# An antibody Fv against Bacillus cereus BC_4937

A tyrosine lies among the acidic side chains of a helix in the UPF0349 protein BC_4937 of Bacillus cereus, offering an antibody Fv an aromatic ring in polar surroundings. All structures and outcomes here are computed predictions, and real binding may differ.

Target: MIKPLIEFCVGNLASGSQAALEKLEKDPNLDVMEYGCLGYCGICFEGPFALVNGEVVQGATVEELVNNVYEYLDENPMF

Starting Fv: VH: QVQLQQSGPRLVRPSQTLSLTCAISGDSITSSYTRYSWIRQSPSRGLEWLGRTKLSNPRSNKYAVSVESRITVNPDTSRNQFTLQLNSVTPEDTALYYCARLLNVYIPFGYLDYWGQGTLVTVSS VL: QSALTQPASVSGSPGQSITISCTGTSSDSGLSYDVHWYQQHPDKAPKVLLYEDSKRASGVSSRFSGSKSGNTASLTISGLQAEDQADYHCQSALSYTSLVFGGGTKLTVL

Backbone model:
């Protein structure tokens, strides 16, 4: 019914998180969006990140970011 | 080496609660990418995933839609085990029940790498 | 009824190659997620054979291979041997929270 929202910033995508967006876009149960700037410039330089329902999730690698997104959703159910 | 040891009654009467326990040895319960599941198998339905739990965070429990109104999976991290409770059973719940470890790098892409020995539960008057 | 469809049975002679299919029943939720395969001998628990579409579990012969294309995953057994006679199950996810198994395939070695 209501899908979790995953948000990426274009700058972070350009510096390495694009593969994470592409993996998550394959999941029909997620809404994956990209924006020009999310206002998290400090985090953007630290590595791949995304917002999951408005909360910051980071990973040291693309694979870790994707894992941490799903871990966050599993541990923080919307219901 | 990881081992999953099942215990519980093998005969349950209709309308009662089926209760099974799975004890885990040889695994760290703090592994960040593992969950534990219950699966059952019957001739008419094959293998059927029932639900899963993370031992450290039961708020992450998920259940199959077909049983979600009747099922509870309870982790017990102090005893390194978890239980299945299935309420209001009928003969259609007769099956071979397995516990298993759900391992993945990405949670929804996970697979069951270690299985318990199986417990045949008959629901009959 | 399973969201993953497998043939009920497949047979082959020793030395031949056989393929077992696993097809999603809905294009939106079919095989978006990885497919895993389990081998189950009589009176034994299932044992993971292949994971993440095509990776072999530890100790699994290279005679077993897997692939996925579109809405169908395939398990291929080459050089068929008598001990390959077993039930084979595919498994995937329905969503990020739910798993699903195929109906299972009985492999008979003639």
């Amino acid at each position: 019914m209501i899908k979790p929202l995953i948000e990426f910033c274009v700058g972070n995508l350009a510096s390495g998180s694009q593969a994470a967006l592409e993996k998550l876009e394959k999941d029909p149960n997620l809404d994956v969006m990209e924006y020009g700037c999310l206002g998290y410039c400090g985090i953007c330089f630290e590595g791949p990140f995304a917002l999951v329902n408005g909360e910051v999730v980071q990973g040291a690698t693309v694979e870790e970011l994707v894992n941490n997104v799903y871990e966050y959703l599993d541990e923080n159910p919307m219901f | 080496q990881v081992q999953l040891q099942q215990s519980g009654p093998r005969l349950v009467r209709p309308s009662q609660t089926l209760s099974l326990t799975c004890a885990i040895s040889g695994d760290s319960i703090t592994s960040s990418y593992t969950r534990y599941s219950w699966i059952r198998q019957s001739p008419s339905r094959g293998l059927e995933w029932l639900g899963r739990t993370k031992l450290s965070n039961p708020r992450s429990n998920k259940y199959a839609v077909s049983v979600e109104s009747r099922i509870t999976v309870n982790p017990d991290t102090s005893r390194n085990q978890f239980t299945l409770q299935l309420n209001s059973v009928t003969p259609e719940d007769t099956a071979l029940y397995y516990c298993a470890r759900l391992l993945n790098v990405y949670i929804p892409f996970g697979y069951l790498d270690y299985w318990g020995q199986g417990t045949l539960v008959t629901v009959s008057s | 009824q399973s969201a993953l469809t497998q043939p009920a049975s497949v047979s082959g002679s020793p030395g031949q190659s056989i393929t077992i299919s696993c097809t999603g029943t809905s294009s939106d939720s079919g095989l978006s997620y990885d497919v895993h395969w389990y081998q189950q001998h009589p009176d034994k628990a299932p044992k993971v054979l292949l994971y993440e579409d095509s990776k072999r579990a530890s100790g699994v012969s290279s005679r077993f291979s897997g692939s996925k294309s579109g809405n169908t995953a395939s398990l291929t057994i080459s050089g068929l041997q008598a001990e390959d006679q077993a039930d084979y199950h595919c498994q995937s996810a329905l969503s990020y929270t739910s798993l699903v198994f195929g109906g299972g395939t009985k492999l008979t070695v003639l």

Numbering is sequential along each chain; H: and L: mark the antibody's heavy and light chains, and target residues have no prefix. Initially, H:Pro108, H:Phe109 and L:Tyr96 surround that tyrosine, Tyr70, while H:Arg35, H:Arg52 and H:Lys54 form salt bridges with the acidic cluster of Glu71, Asp74 and Glu75. Each variant derives from the working design, the best so far.

1. H:Val105→Leu/L:Ser29→Val changes a valine resting against Glu63 and Asn67 and a serine with no steady target contact. Versus the starting design, this variant is probably an equally good binder, and is not kept. Leucine only grazes those residues, and new hydrogen bonds elsewhere may offset a lost salt bridge to Glu71.

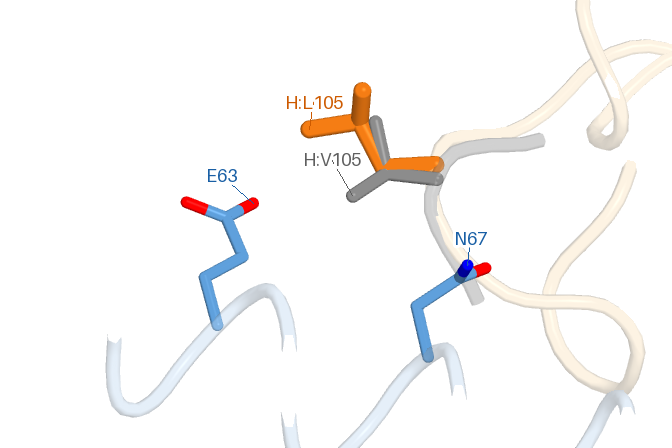
H:Val105→Leu beside Glu63 and Asn67, with the old side chain gray, the new orange and target residues blue. In every panel, a dashed line is a polar contact in that particular model; the text counts only contacts that most of the models share.

2. In H:Ile29→Asp/H:Phe109→Tyr/L:Ser29→Val/L:Ser32→Ala, the original phenylalanine touches Lys23 and Tyr70, L:Ser32 grazes Lys26 and Pro28, and neither position 29 engages the target. The variant is likely to bind slightly more avidly, and becomes the working design. Tyrosine keeps both ring contacts, while alanine settles against Pro28, a nonpolar match that may contribute.

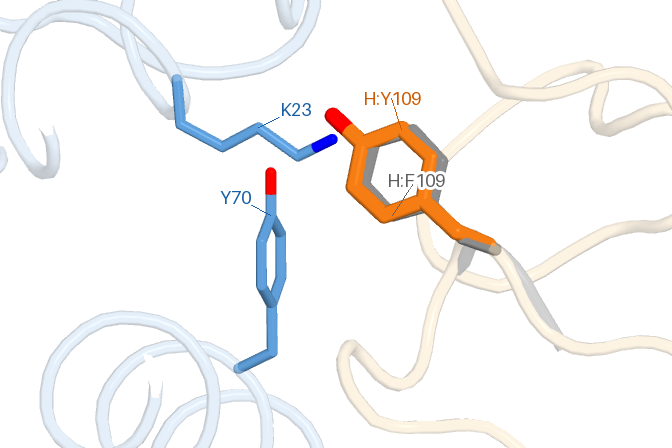
H:Phe109→Tyr beside Lys23 and Tyr70.

3. H:Tyr33→Phe/H:Val105→Pro replaces a tyrosine that touches Asn67 and hydrogen-bonds to Asn68, and a valine whose backbone bonds to Asn67. The predicted affinity gain is large, and both mutations are kept. Phenylalanine lies across Glu63, Glu64 and Asn67, and proline meets Glu63. Losing the hydroxyl may let the ring settle along the helix while proline stiffens CDR-H3, but neither effect is isolated.

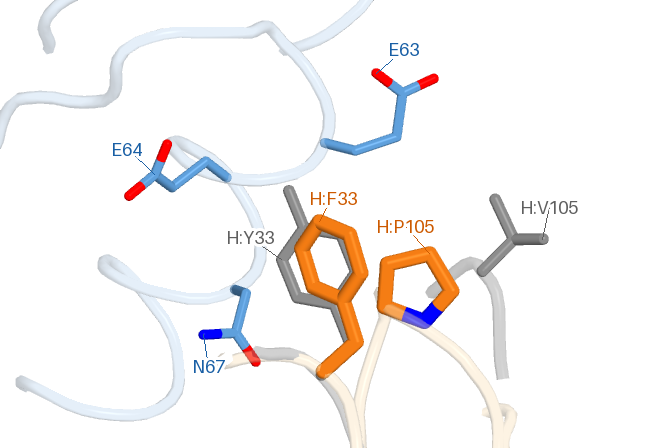
H:Tyr33→Phe/H:Val105→Pro near Glu63, Glu64 and Asn67, with the old binder overlaid on the new pose.

4. H:Phe33→Ile/H:Arg35→Tyr/H:Asn57→Ser/H:Ser60→Lys alters that ring, an arginine hydrogen-bonded to Asn67, an asparagine bonded to Glu71 and Glu75, and a serine skirting the acidic cluster. The prediction is a far worse binder. Tyrosine bonds to Glu71, but isoleucine misses Glu63, and neither H:Ser57 nor H:Lys60 holds a contact. Shorter reach at H:33 and H:57 plausibly contributes.

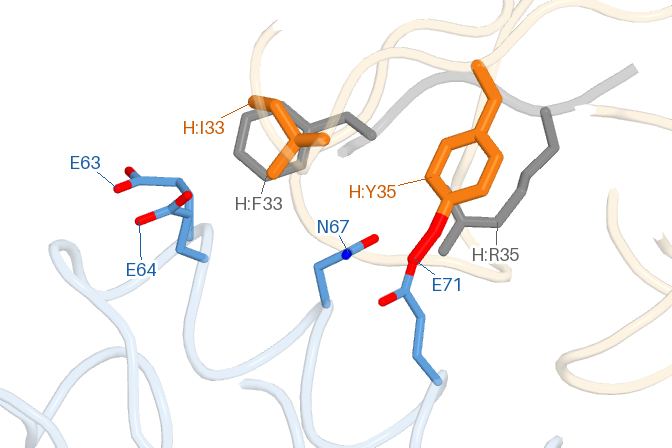
H:Phe33→Ile/H:Arg35→Tyr near Glu63, Glu64, Asn67 and Glu71.

5. H:Asn57→Ser/L:Ala32→Ser exchanges the partner of Glu71 and Glu75 and the alanine against Pro28. Versus the working design, this is probably much the weaker binder. L:Ser32 still meets Pro28, whereas H:Ser57 loses both hydrogen bonds and H:Arg59 releases Glu75, making the heavy-chain mutation the likelier cause.

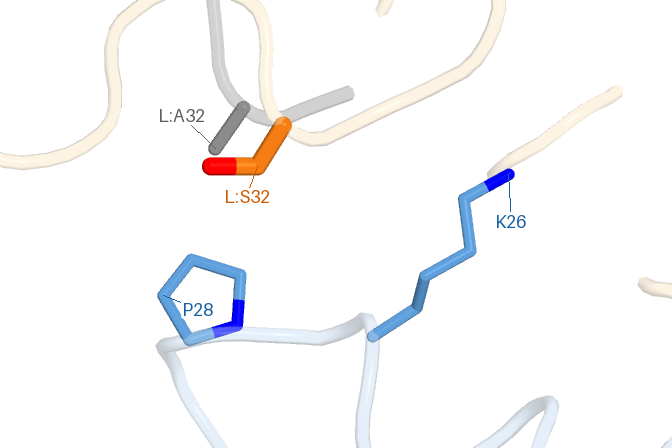
L:Ala32→Ser beside Lys26 and Pro28.

6. H:Phe33→Ile/H:Asn57→Ser/H:Ser60→Lys/H:Pro105→Asp changes two residues touching Glu63 and two facing the acidic cluster. The variant is likely to bind far less avidly. Lysine gains a salt bridge to Glu71, but isoleucine retains only Asn67, serine disengages and aspartate merely brushes Val66. A carboxylate near Glu63 may also be repelled.

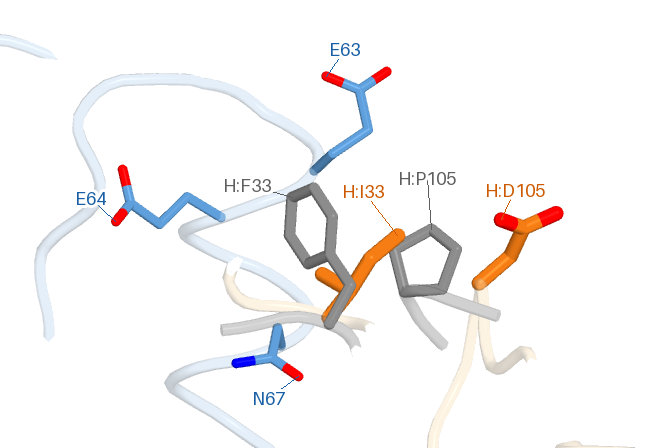
H:Phe33→Ile/H:Pro105→Asp near Glu63, Glu64 and Asn67.

7. H:Thr34→Ile/H:Asn104→Gly changes two residues without steady target contacts. A gain in affinity is predicted, and the variant becomes the working design. Neither new residue engages the target, so contacts do not explain the result. The pair may help position the neighbouring H:Phe33 and H:Pro105.

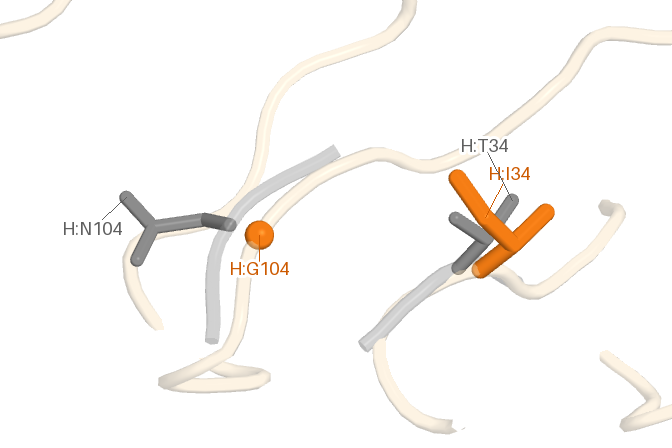
H:Thr34→Ile/H:Asn104→Gly, with no target residue near enough to show.

8. H:Ser32→His/H:Pro108→Val replaces a serine grazing Asn67 and the proline against Tyr70. The modelled result is a worse binder. Histidine hydrogen-bonds to Asn67 and Asn68, and valine still meets Tyr70, but H:Arg35 loses its bond to Asn67. Giving up proline's backbone constraint may cost more than the new contacts return.

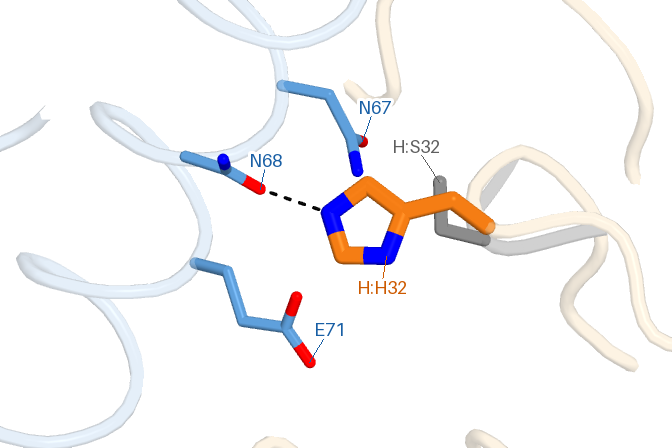
H:Ser32→His near Asn67, Asn68 and Glu71.

9. H:Pro108→Ile/L:Thr97→Tyr alters the same partner of Tyr70 and a threonine just reaching Asp74. Compared with the working design, this is probably a much weaker binder. Isoleucine stays on Tyr70, the new tyrosine finds no steady partner, and H:Arg35 loses Asn67 and Glu71. Hydrophobicity alone seems insufficient at H:108, although the light-chain mutation may share responsibility.

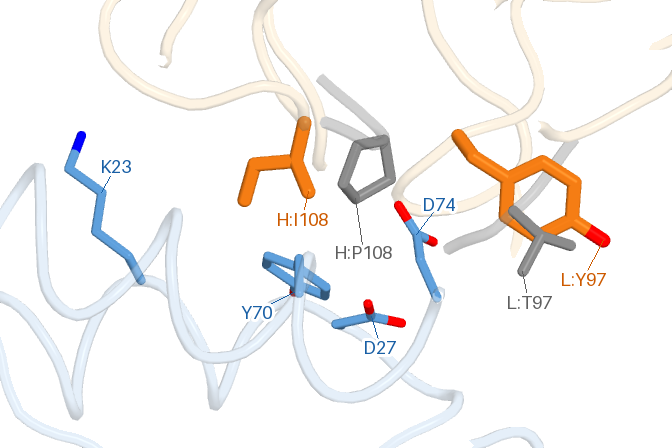
H:Pro108→Ile/L:Thr97→Tyr near Lys23, Asp27, Tyr70 and Asp74.

10. H:Ile107→Pro/H:Tyr109→Phe changes residues touching Tyr70 and Lys23, respectively. The variant is likely to bind about as well as the working design, which stays unchanged. Proline keeps Tyr70 and phenylalanine adds Lys26 and Asp27, perhaps balancing contacts lost at Glu63 and Glu71.

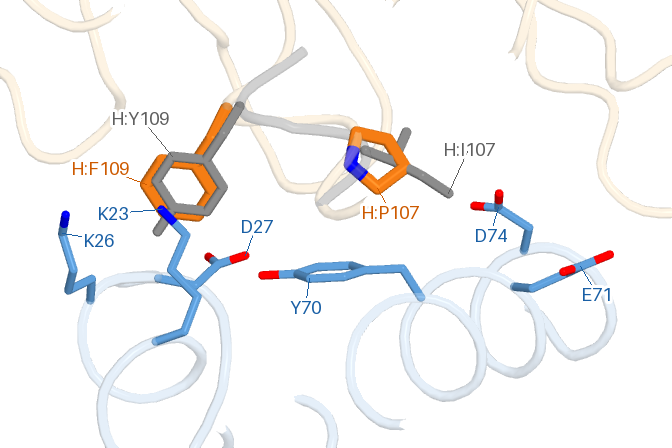
H:Ile107→Pro/H:Tyr109→Phe near Lys23, Lys26, Asp27 and Tyr70.

11. H:Phe33→Tyr/H:Ile107→Leu restores a hydroxyl to the ring spanning Glu63, Glu64 and Asn67, and reshapes a partner of Tyr70. Predicted affinity falls. Leucine preserves its contact, but tyrosine gives up Glu64. Since H:107 appears to tolerate proline, the hydroxyl is the likelier liability.

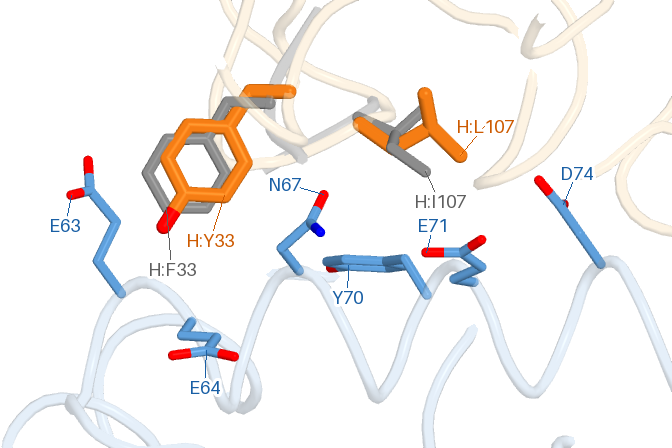
H:Phe33→Tyr/H:Ile107→Leu near Glu63, Glu64, Asn67 and Tyr70.

12. H:Phe33→Tyr/H:Ile34→Thr/H:Gly104→Asn/H:Leu112→Phe changes that helix-spanning ring and three residues lacking steady contacts. A far worse binder is expected. Tyrosine leaves Glu63 and Glu64, touching Asn67 and Glu71 and bonding to Asn68, while the other three remain disengaged. Undoing variant 7 may compound the hydroxyl's cost.

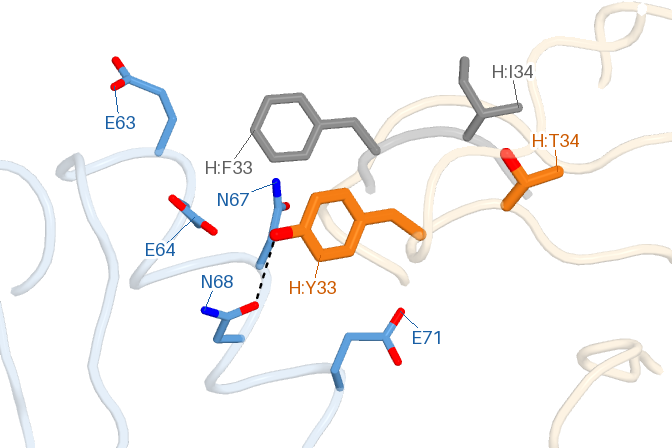
H:Phe33→Tyr/H:Ile34→Thr near Glu63, Glu64, Asn67, Asn68 and Glu71.

13. H:Ser60→Arg/L:Asp34→Tyr enlarges residues that lightly touch the acidic cluster and Lys23, respectively. Versus the working design, this is probably by far the weaker binder. No reliable pose emerges, so contacts cannot explain the loss. Adding positive charge near acidic residues evidently guarantees nothing.

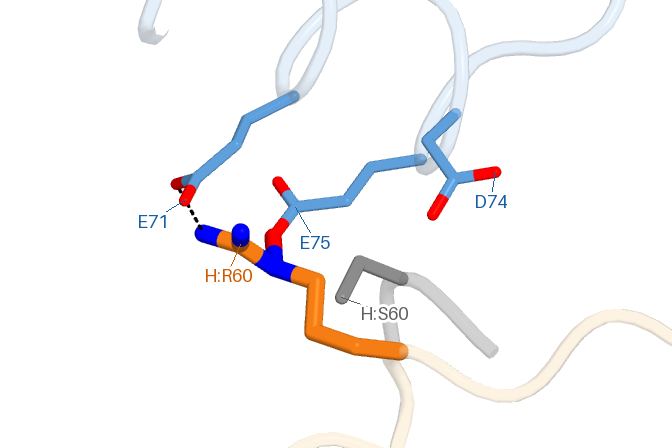
H:Ser60→Arg near Glu71, Asp74 and Glu75.

14. H:Phe33→Tyr/H:Arg35→Tyr/H:Pro105→Ala/L:Ser95→Thr alters two partners of Glu63, the arginine holding Asn67 and Glu71, and a serine grazing Asn29. The variant is likely to bind much less avidly. H:Tyr33 and H:Ala105 preserve their packing, while threonine has no steady contact. H:Tyr35 offers only hydrogen bonds and H:Arg52 loses Asp74, so disrupted charge pairing may contribute, despite new salt bridges elsewhere.

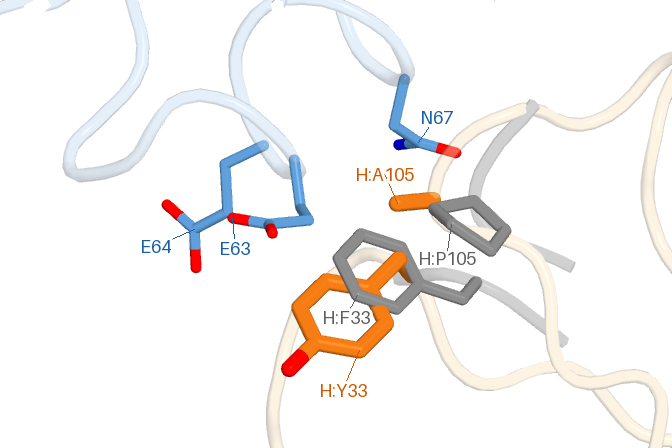
H:Phe33→Tyr/H:Pro105→Ala near Glu63, Glu64 and Asn67.

15. H:Lys54→Phe/H:Tyr106→Trp replaces a lysine salt-bridged to Glu71 and a tyrosine lying against Lys23, Glu63 and Val66. The predicted affinity loss is large. The pose is too uncertain to assign contacts, leaving lost charge and excess bulk as conjectures.

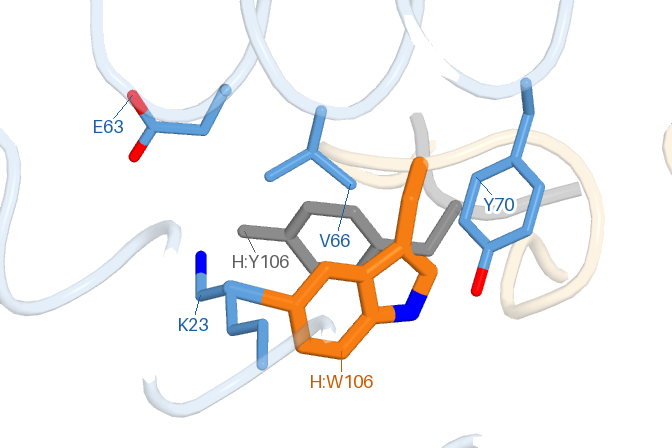
H:Tyr106→Trp near Lys23, Glu63, Val66 and Tyr70.

16. H:Phe33→Ser/H:Pro108→Leu removes the ring across Glu63, Glu64 and Asn67 and the proline against Tyr70. The computed outcome is a far worse binder. Serine makes only a backbone hydrogen bond to Glu71, while leucine touches Tyr70 and Asp74. Lost aromatic packing and a looser CDR-H3 could both contribute.

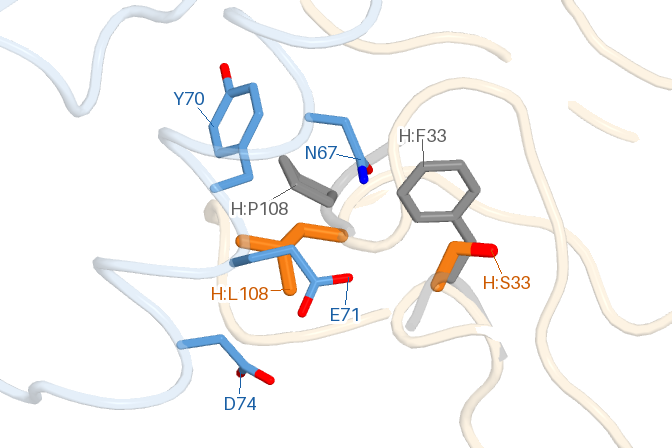
H:Phe33→Ser/H:Pro108→Leu near Asn67, Tyr70, Glu71 and Asp74, with the old binder overlaid on the new pose.

17. H:Pro105→Gln/H:Tyr106→Met/H:Ile107→Trp/L:Tyr33→Ala rebuilds a stretch covering Lys23, Glu63, Val66 and Tyr70, and removes a tyrosine hydrogen-bonded to Asp27 and Asn29. Against the working design, this is probably the weaker binder. Glutamine bonds to Lys23, tryptophan bonds to Asn67, and methionine touches Lys23 and Tyr70. These contacts apparently fail to repay the stretch's departure from Glu63 and Val66 and the missing light-chain bonds.

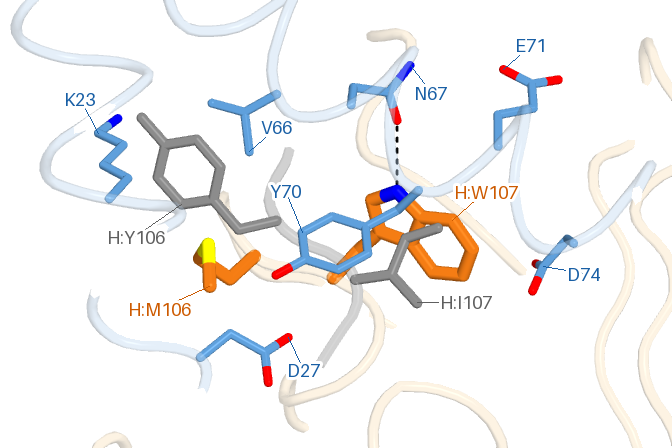
H:Tyr106→Met/H:Ile107→Trp near Lys23, Val66, Asn67 and Tyr70.

18. H:Phe33→Ile/H:Tyr109→Phe changes the rings lying on the Glu63, Glu64 and Asn67 patch and on Lys23. The variant is likely to bind far less avidly. Isoleucine keeps only Asn67, while H:Phe109 touches Lys23, Lys26 and Tyr70. Because variant 10 accommodates H:Phe109, the loss probably stems from replacing the flat ring at H:33 with a branched side chain.

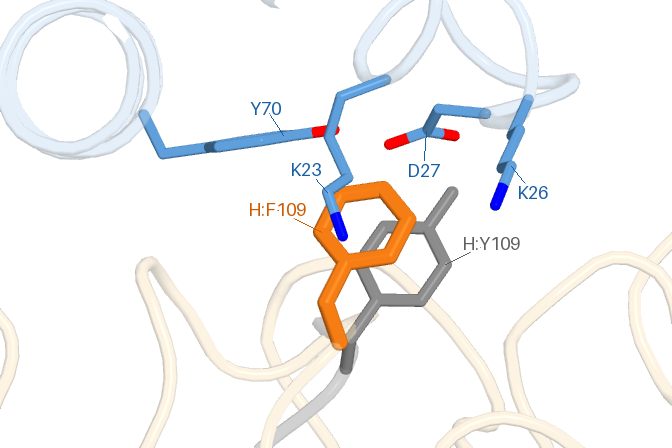
H:Tyr109→Phe near Lys23, Lys26, Asp27 and Tyr70.

The best design overall is variant 7, which also carries the mutations of variants 2 and 3. It is predicted to bind far better than the starting Fv, with moderate confidence in its interface.

Final Fv: VH: QVQLQQSGPRLVRPSQTLSLTCAISGDSDTSSFIRYSWIRQSPSRGLEWLGRTKLSNPRSNKYAVSVESRITVNPDTSRNQFTLQLNSVTPEDTALYYCARLLGPYIPYGYLDYWGQGTLVTVSS VL: QSALTQPASVSGSPGQSITISCTGTSSDVGLAYDVHWYQQHPDKAPKVLLYEDSKRASGVSSRFSGSKSGNTASLTISGLQAEDQADYHCQSALSYTSLVFGGGTKLTVL

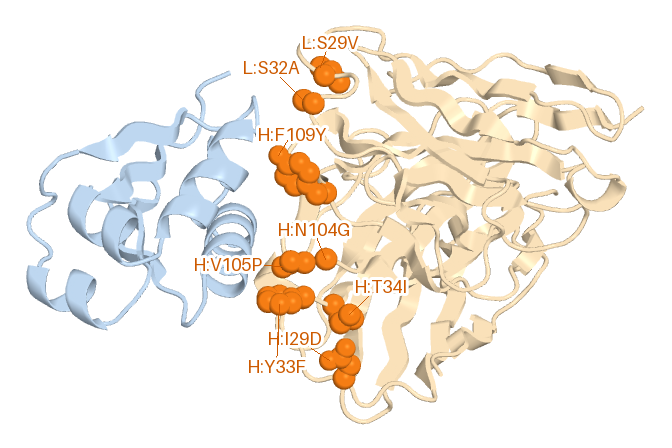
The final complex, with the target pale blue, the binder pale orange and side chains differing from the start as orange spheres.

The predictions favor nonpolar packing along the target helix, flanked by polar partners for its carboxylates. H:Phe33, H:Pro105 and H:Tyr106 cover the region from Glu63 to Asn67, perhaps supported by H:Ile34 and H:Gly104. H:Ile107, H:Pro108 and L:Tyr96 enclose Tyr70. The acidic cluster takes positive charges from H:Arg35, H:Arg52 and H:Lys54 and hydrogen bonds from H:Asn57, while L:Ala32 and L:Tyr33 meet the loop from Asp27 to Asn29.

There appears to be room for proline at H:107 together with phenylalanine at H:109. The predictions disfavor replacing H:Phe33 with tyrosine, isoleucine or serine, shortening H:Asn57 to serine, trading H:Arg35 for tyrosine, and exchanging H:Pro108 for a branched aliphatic residue. Each preference is inferred from combined mutations, since none is tested alone.